# Fitting a helical minibinder to a Lar family protein

How do you hold on to a surface where greasy side chains lie among exposed backbone groups? The side chains are best covered, but any polar group that loses its water needs a new partner. That was the problem posed by our target, a Lar family restriction alleviation protein from Morganellaceae.

Here is the target sequence: MMNELKKCPLCNNDLLDEKSAAPNFKYIRCPRCGMAGAYGLSSEQAIHFWNTLPREDCAARNRRANSEN

And here is the starting minibinder, 83 residues long: SEQKTNARSLVDTFSELAAKGESDEAFDAVRDILKGYARLFGVDSDEARKLLAQIDKAAKERDEEAFISAADKLVDIIVDAMS

Predicted structure:
């Protein structure tokens, strides 16, 4: 079972911090843009919720970029 | 939804820490997480901005009651935006 963190959902940074505010309060933070989120009671749970945050795929990102032109 | 339940539990987890006198590091964590949720789910109303300002002030002052009250309201707005 892999503990790989997905990239930051806001800025796509791949170097993320695993933080602890308390023994049962773990969360992920992106040091580049300051996005913190999806906490858990354990590091595994925090990673799970971080990885399930919504992210645009490449096709959706391209459609958005085109409409903004 | 799993993300909605987790988001709602954030304030409950903070309240449990506060009841034990262990909330000092949790203020900044919860504030930053709520800001991240608001950014990610496009929550940018006047009400949400006021709540974030109240959360930031309460965190700096370590005012647990004010923090929980404002955070609870903001979580409700965020969960609605997750729909």

The binder's first helix lay against target Phe25, Tyr39 and Phe49. Its second ran from target Phe25 to a hydrophobic patch formed by target Pro9, Leu10, Met35, Leu53 and Pro54.

A script chose the replacements, building each mutant on the best design so far, which I'll call the current lead. Every structure, and every judgment about binding, was computed rather than measured. As we go, residues are the binder's unless I label them as the target's.

## The second helix and the start of the first

The sequence containing p.Ala26Ile, p.Ala29Trp and p.Phe41Ile was predicted to bind more loosely than the starting design. Both alanines had rested on target Phe25. Now the binder shifted, leaving Ile26 without a steady partner and Trp29 against target Tyr27 and Tyr39. Ile41 kept target Pro54 and reached target Asn62, but perhaps the added bulk fitted poorly beside target Phe25.

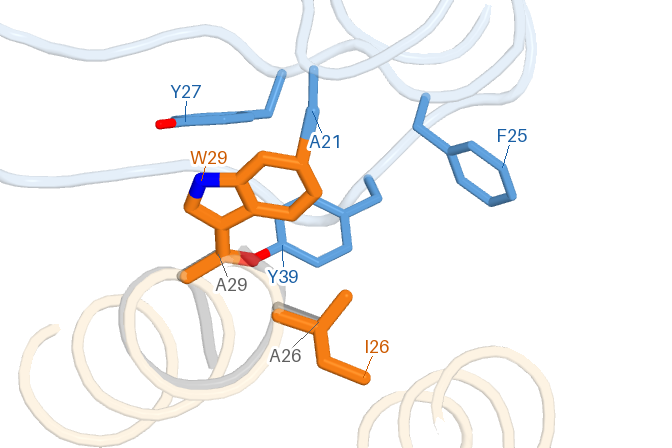
Here are p.Ala29Trp and p.Ala26Ile near target Phe25, Tyr27 and Tyr39, with the old binder laid onto the new pose, old side chains gray, new ones orange and target residues blue. In every panel, a dashed line is a polar contact in that particular model; the text goes by what most predictions agree on, which may be fewer bonds.

Next to the starting design, the mutant with p.Gln3His, p.Asn6Ser and p.Tyr37His was modelled to bind far better. Like Gln3, His3 hydrogen-bonded to target Thr52, but it traded a backbone bond at target Phe49 for packing against target Phe49 and Leu53. Ser6 kept the bond to the backbone of target Tyr39, His37 settled on target Gly37 where tyrosine had only grazed the surface, and Asp32 gained a salt bridge to target Arg29. Histidine's compact, polar ring may suit such mixed surroundings, though no replacement was tested alone. This became the current lead.

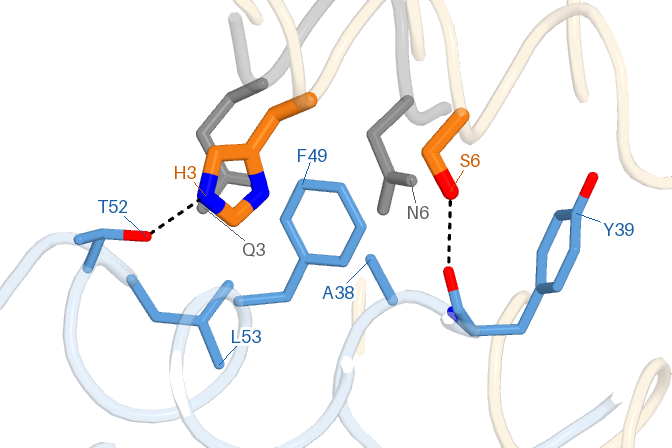
Here are p.Gln3His and p.Asn6Ser beside target Tyr39, Phe49, Thr52 and Leu53.

## The patch around target Pro54

In simulations of the complex, the p.Leu10Phe, p.Leu40Met and p.Phe41Trp mutant bound far less favorably than the current lead. Position 10 exchanged target Phe25 for target Ala38, Met40 lost the leucine's contact with target Leu53, and Trp41 simply stayed on target Pro54. Ser6 also lost its bond to the target backbone, so the larger side chains may have disturbed the fit.

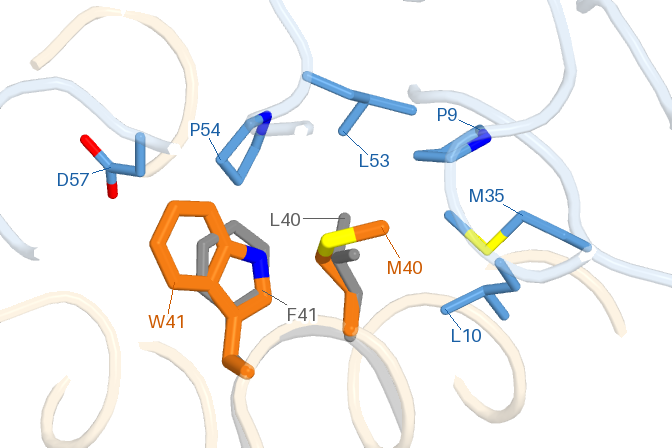
This view shows p.Leu40Met and p.Phe41Trp with target Pro9, Leu10, Met35, Leu53 and Pro54.

The computed verdict on p.Ser6Ala, p.Leu40Lys and p.Phe41Leu was greatly reduced binding. The mutant could not be placed reliably, so we can only reason from the old contacts. Alanine lacked the hydroxyl available to bond with target Tyr39, and lysine would have brought a charge into the greasy patch that Leu40 had covered.

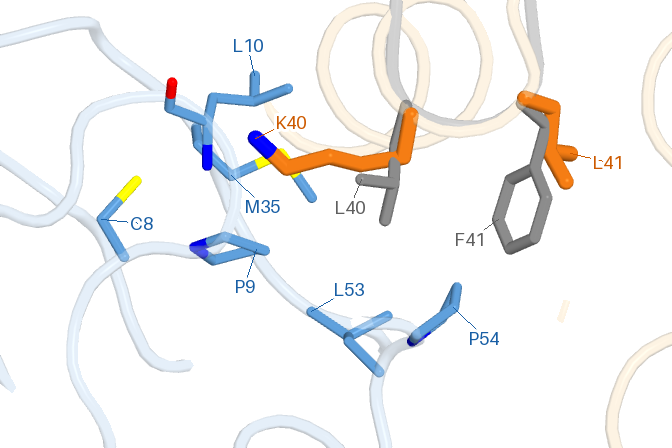
Here p.Leu40Lys and p.Phe41Leu are laid onto the earlier pose, near target Pro9, Leu10, Met35 and Pro54.

## Along the first helix

Together, p.Glu2Asp, p.Leu17Ala and p.Val30Leu were predicted to make a much looser binder. Glu2 had hydrogen-bonded to target His48, which the shorter aspartate hardly reached. Position 17 moved from target Ala22 to target Phe25, while position 30 left that ring. His3 and Ser6 lost their original hydrogen bonds too, suggesting that even conservative replacements could unsettle the helix.

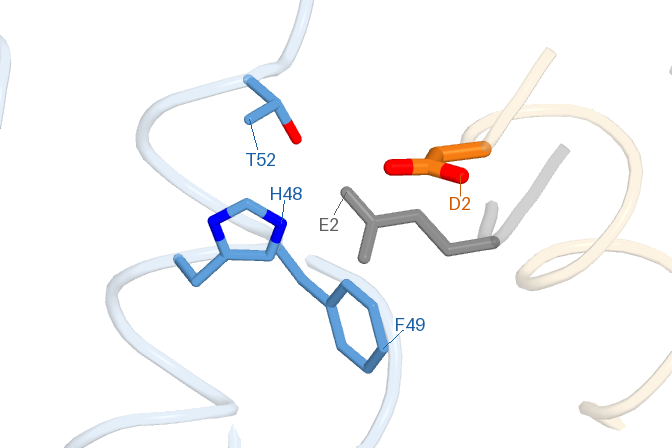
This is p.Glu2Asp beside target His48, Phe49 and Thr52.

With p.Ser6Asn, p.Ala7Pro and p.His37Tyr applied, binding was expected to go down sharply. Tyr37 added a contact with target Ala38, but Asn6 found no steady partner, and Glu2 let go of target His48 and Phe49. Position 7 made no lasting contact before or after. Proline lacks the backbone hydrogen that a helix uses, so it may have distorted this stretch.

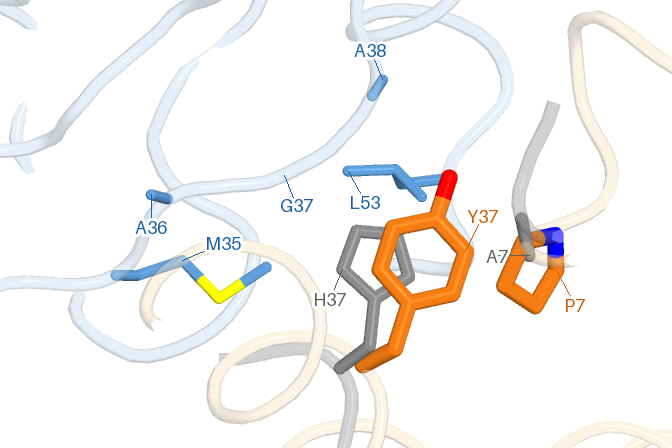
Here are p.His37Tyr and p.Ala7Pro with target Gly37, Ala38 and Leu53.

The sequence containing p.His3Phe, p.Ala29Leu and p.Asp32Tyr was computed to bind far more loosely. No trustworthy arrangement of the complex emerged. Plausibly, phenylalanine could not replace the hydrogen bond to target Thr52, leucine crowded target Phe25 and Tyr27, and tyrosine forfeited the salt bridge to target Arg29.

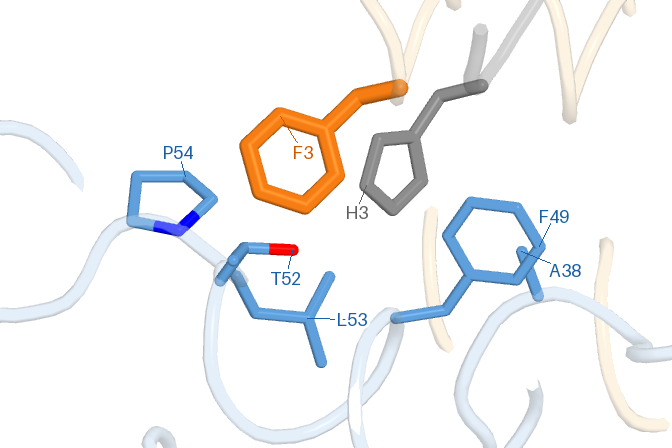
This view shows p.His3Phe near target Phe49, Thr52 and Leu53.

## The end of the second helix, and position 6

Next to the current lead, the p.Ala7Met, p.Phe41Tyr and p.Lys50Arg mutant was predicted to bind better. Tyr41 lay on target Pro54 as phenylalanine had, a common pairing of aromatic and proline rings. Positions 7 and 50 had no steady target contact in either design, so the contacts did not explain the gain. All three replacements were carried forward.

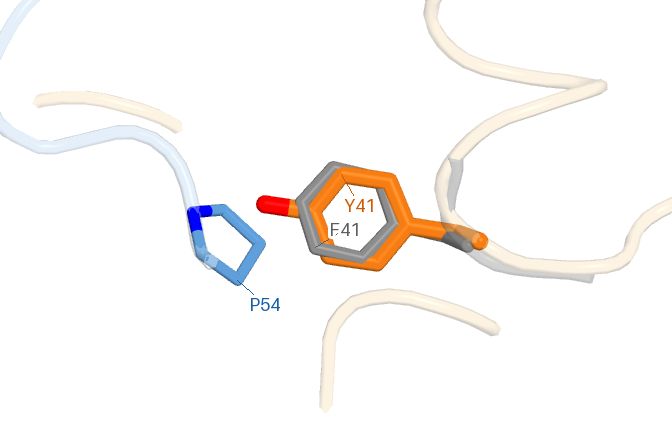
This is p.Phe41Tyr beside target Pro54.

In simulations, the mutant with p.Ser6Leu, p.Ile33Val and p.Leu40Phe bound far less favorably. Leu6 touched target Ala38, Tyr39 and Phe49 but could not supply serine's hydrogen bond. The smaller Val33 lost target Phe25, and Phe40, despite its size, lost target Leu53. Any of these losses could have contributed.

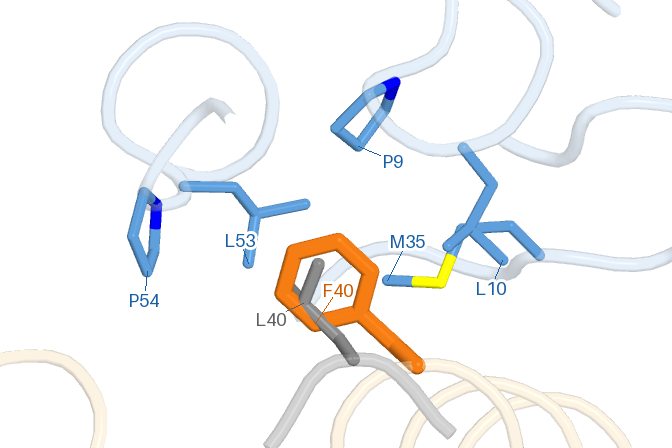
Here is p.Leu40Phe among target Pro9, Leu10, Met35, Leu53 and Pro54.

The predicted verdict on p.Ser6Asn, p.Arg39Ser and p.Asp76Pro was improved binding. This time Asn6 kept the bond to the backbone of target Tyr39 and also packed against that residue, so its earlier detachment probably reflected the accompanying replacements. Ser39 stayed on target Leu10 while giving up arginine's bond to the backbone of target Cys33. Position 76, in the fourth helix, had no steady target contact either way. The credit could not be divided, and all three entered the current lead.

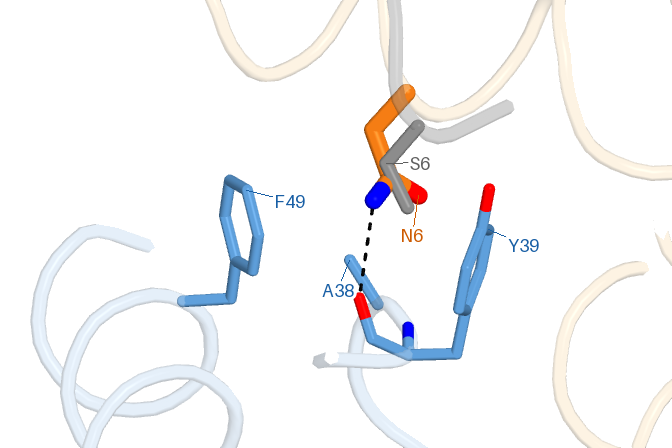
This view shows p.Ser6Asn with target Ala38, Tyr39 and Phe49.

## The rings of target Phe25 and Tyr39

The combination of p.Leu10Ala, p.Leu17Gln and p.Tyr41Arg was expected to make a much looser binder. The binder's Leu10 had spanned target Phe25 and Tyr39, whereas alanine only brushed the latter. Gln17 kept target Phe25 but lost target Ala22, and Arg41 met target Pro54 without an aromatic ring. Thinner hydrophobic cover was a reasonable explanation.

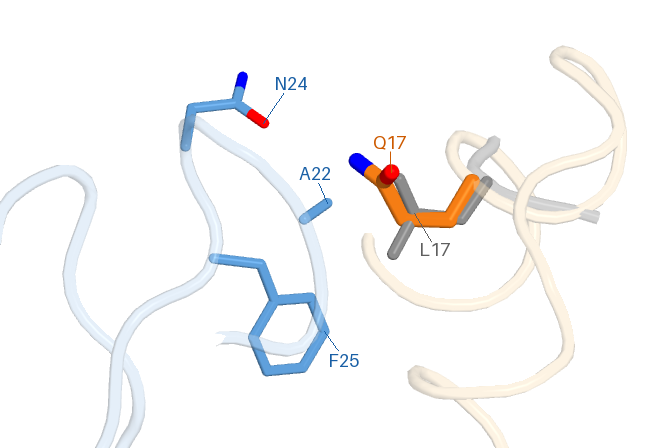
This is p.Leu17Gln near target Ala22, Asn24 and Phe25.

When p.Thr13Val, p.His37Tyr and p.Leu40Ser were applied, computed binding fell steeply. Valine preserved threonine's packing but not its hydrogen bond to target Tyr39. Of the patch that leucine had covered, Ser40 reached only target Pro54. Tyr37 added target Ala38 and Leu53, apparently without making up the difference.

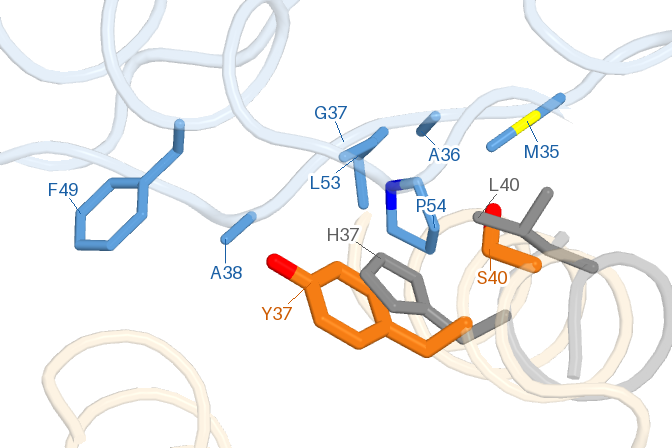
Here are p.His37Tyr and p.Leu40Ser with target Met35, Gly37, Ala38, Leu53 and Pro54.

The sequence containing p.Asn6Ile, p.Thr13Trp and p.Gly36Leu was predicted to bind far more loosely. Its position on the target was too uncertain for us to read new contacts. Isoleucine removed the amide that had bonded to target Tyr39, tryptophan may have crowded target Phe25 and Tyr39, and leucine may have lacked room where glycine had skimmed target Leu10 and Met35.

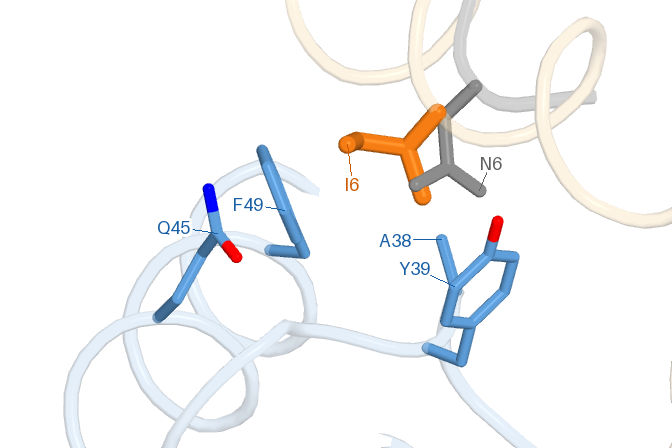
This view shows p.Asn6Ile near target Ala38, Tyr39, Gln45 and Phe49.

## The edges near target His48 and Ala21

Next to the current lead, the p.His3Met, p.Asn6Arg and p.Glu22Asp mutant was modelled to bind worse. Met3 and Arg6 still packed against the target, but the hydrogen bonds from these positions to target Thr52 and Tyr39 disappeared, as did Glu2's hold on target His48. Position 22 went from a glancing contact to no steady one. Packing seemed an incomplete substitute for polar pairing.

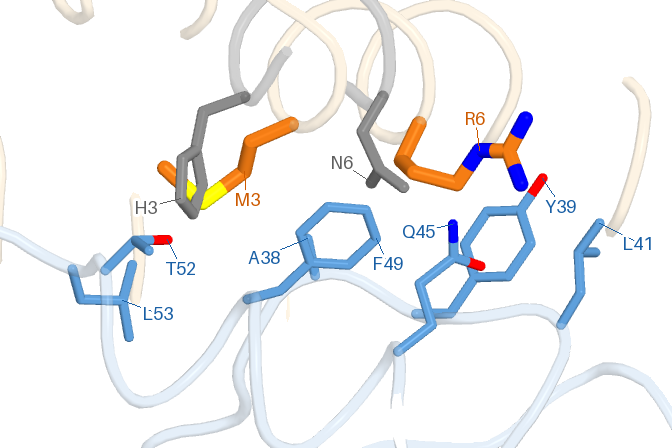
Here are p.His3Met and p.Asn6Arg beside target Tyr39, Phe49, Thr52 and Leu53.

In simulations, the mutant with p.Glu2Trp, p.Asn6Ser and p.Ala26Tyr bound far less favorably. Trp2 kept target Phe49 but lost target His48, and His3 lost its bond to target Thr52. Tyr26 gained a bond to the backbone of target Ala21, while Glu25 lost contact with that residue. Ser6 retained its backbone partner and had served in earlier leads, so suspicion fell more on the large aromatics.

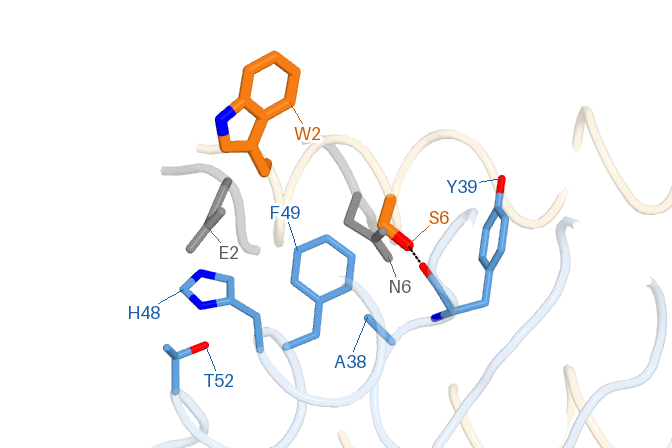
This view shows p.Asn6Ser and p.Glu2Trp with target Tyr39, His48, Phe49 and Thr52.

Together, p.Glu2Ala, p.Thr13Met and p.Ala26Leu left the binder, by prediction, neither appreciably tighter nor looser. Ala2 gave up the hydrogen bond to target His48, and Met13 gave up the one to target Tyr39 while still covering target Phe25 and Tyr39. Leu26 gained contact with target Phe25, which perhaps offset those losses. The current lead stayed in place.

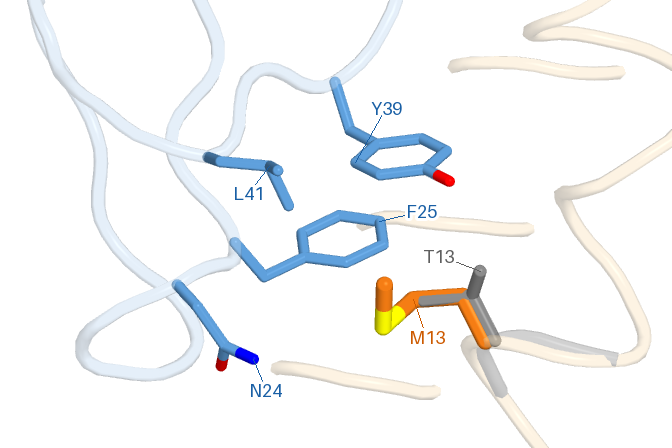
This is p.Thr13Met beside target Phe25 and Tyr39.

With p.His3Met, p.Asn6Gln and p.Glu22Trp applied, binding was expected to go down. Gln6 preserved asparagine's contacts, and Trp22 settled on target Ala22 and Pro23, which glutamate had only grazed. Met3, however, touched target Thr52 without hydrogen-bonding to it, and Glu2 again lost target His48. Both Met3 mutants shared these losses, hinting that histidine helped position this end of the helix.

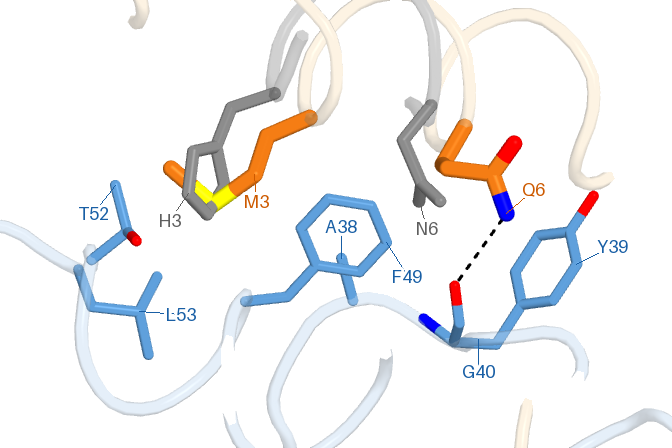
Here are p.His3Met and p.Asn6Gln with target Tyr39, Phe49, Thr52 and Leu53.

## The whole interface

The best design overall was the lead formed by p.Ser6Asn, p.Arg39Ser and p.Asp76Pro, and it was predicted to bind far better than the start. In all, it carried p.Gln3His, p.Ala7Met, p.Tyr37His, p.Arg39Ser, p.Phe41Tyr, p.Lys50Arg and p.Asp76Pro, with position 6 back at asparagine.

Here is its sequence: SEHKTNMRSLVDTFSELAAKGESDEAFDAVRDILKGHASLYGVDSDEARRLLAQIDKAAKERDEEAFISAADKLVPIIVDAMS

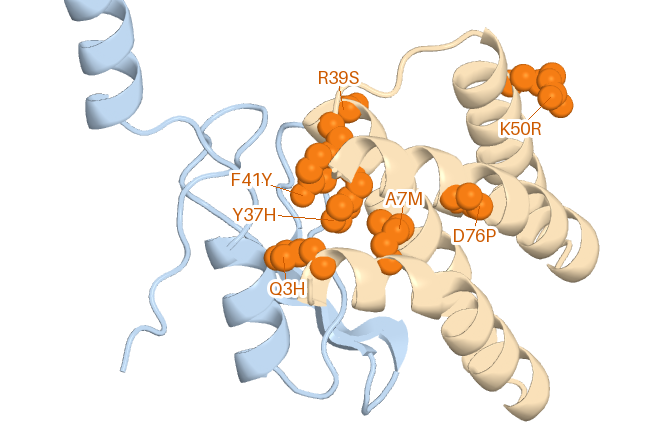
This is the whole final complex, with the target pale blue, the binder pale orange and side chains that differ from the start as orange spheres.

So what did this target want? Because replacements always came in groups, the lesson at each position is an inference. On the first helix, the predictions favored side chains that both pack and hydrogen-bond: histidine at 3 against target Phe49, Thr52 and Leu53, and asparagine or serine at 6 for the backbone of target Tyr39. They favored hydrophobic cover around target Phe25 and Tyr39, supplied by Leu10, Leu17, Val30 and Ile33, with a small alanine at 29. The hydrogen bonds of Glu2 and Thr13 appeared more negotiable.

Further along the second helix, the predictions favored aspartate at 32 opposite target Arg29, histidine at 37, leucine at 40 across the hydrophobic patch, and tyrosine or phenylalanine at 41 on target Pro54. Every mutant that replaced Leu40 was predicted to bind far worse. The predictions also argued against proline in the first helix, extra bulk at 29 or 36, and purely hydrophobic side chains at 3 or 6, where the target offered a polar partner.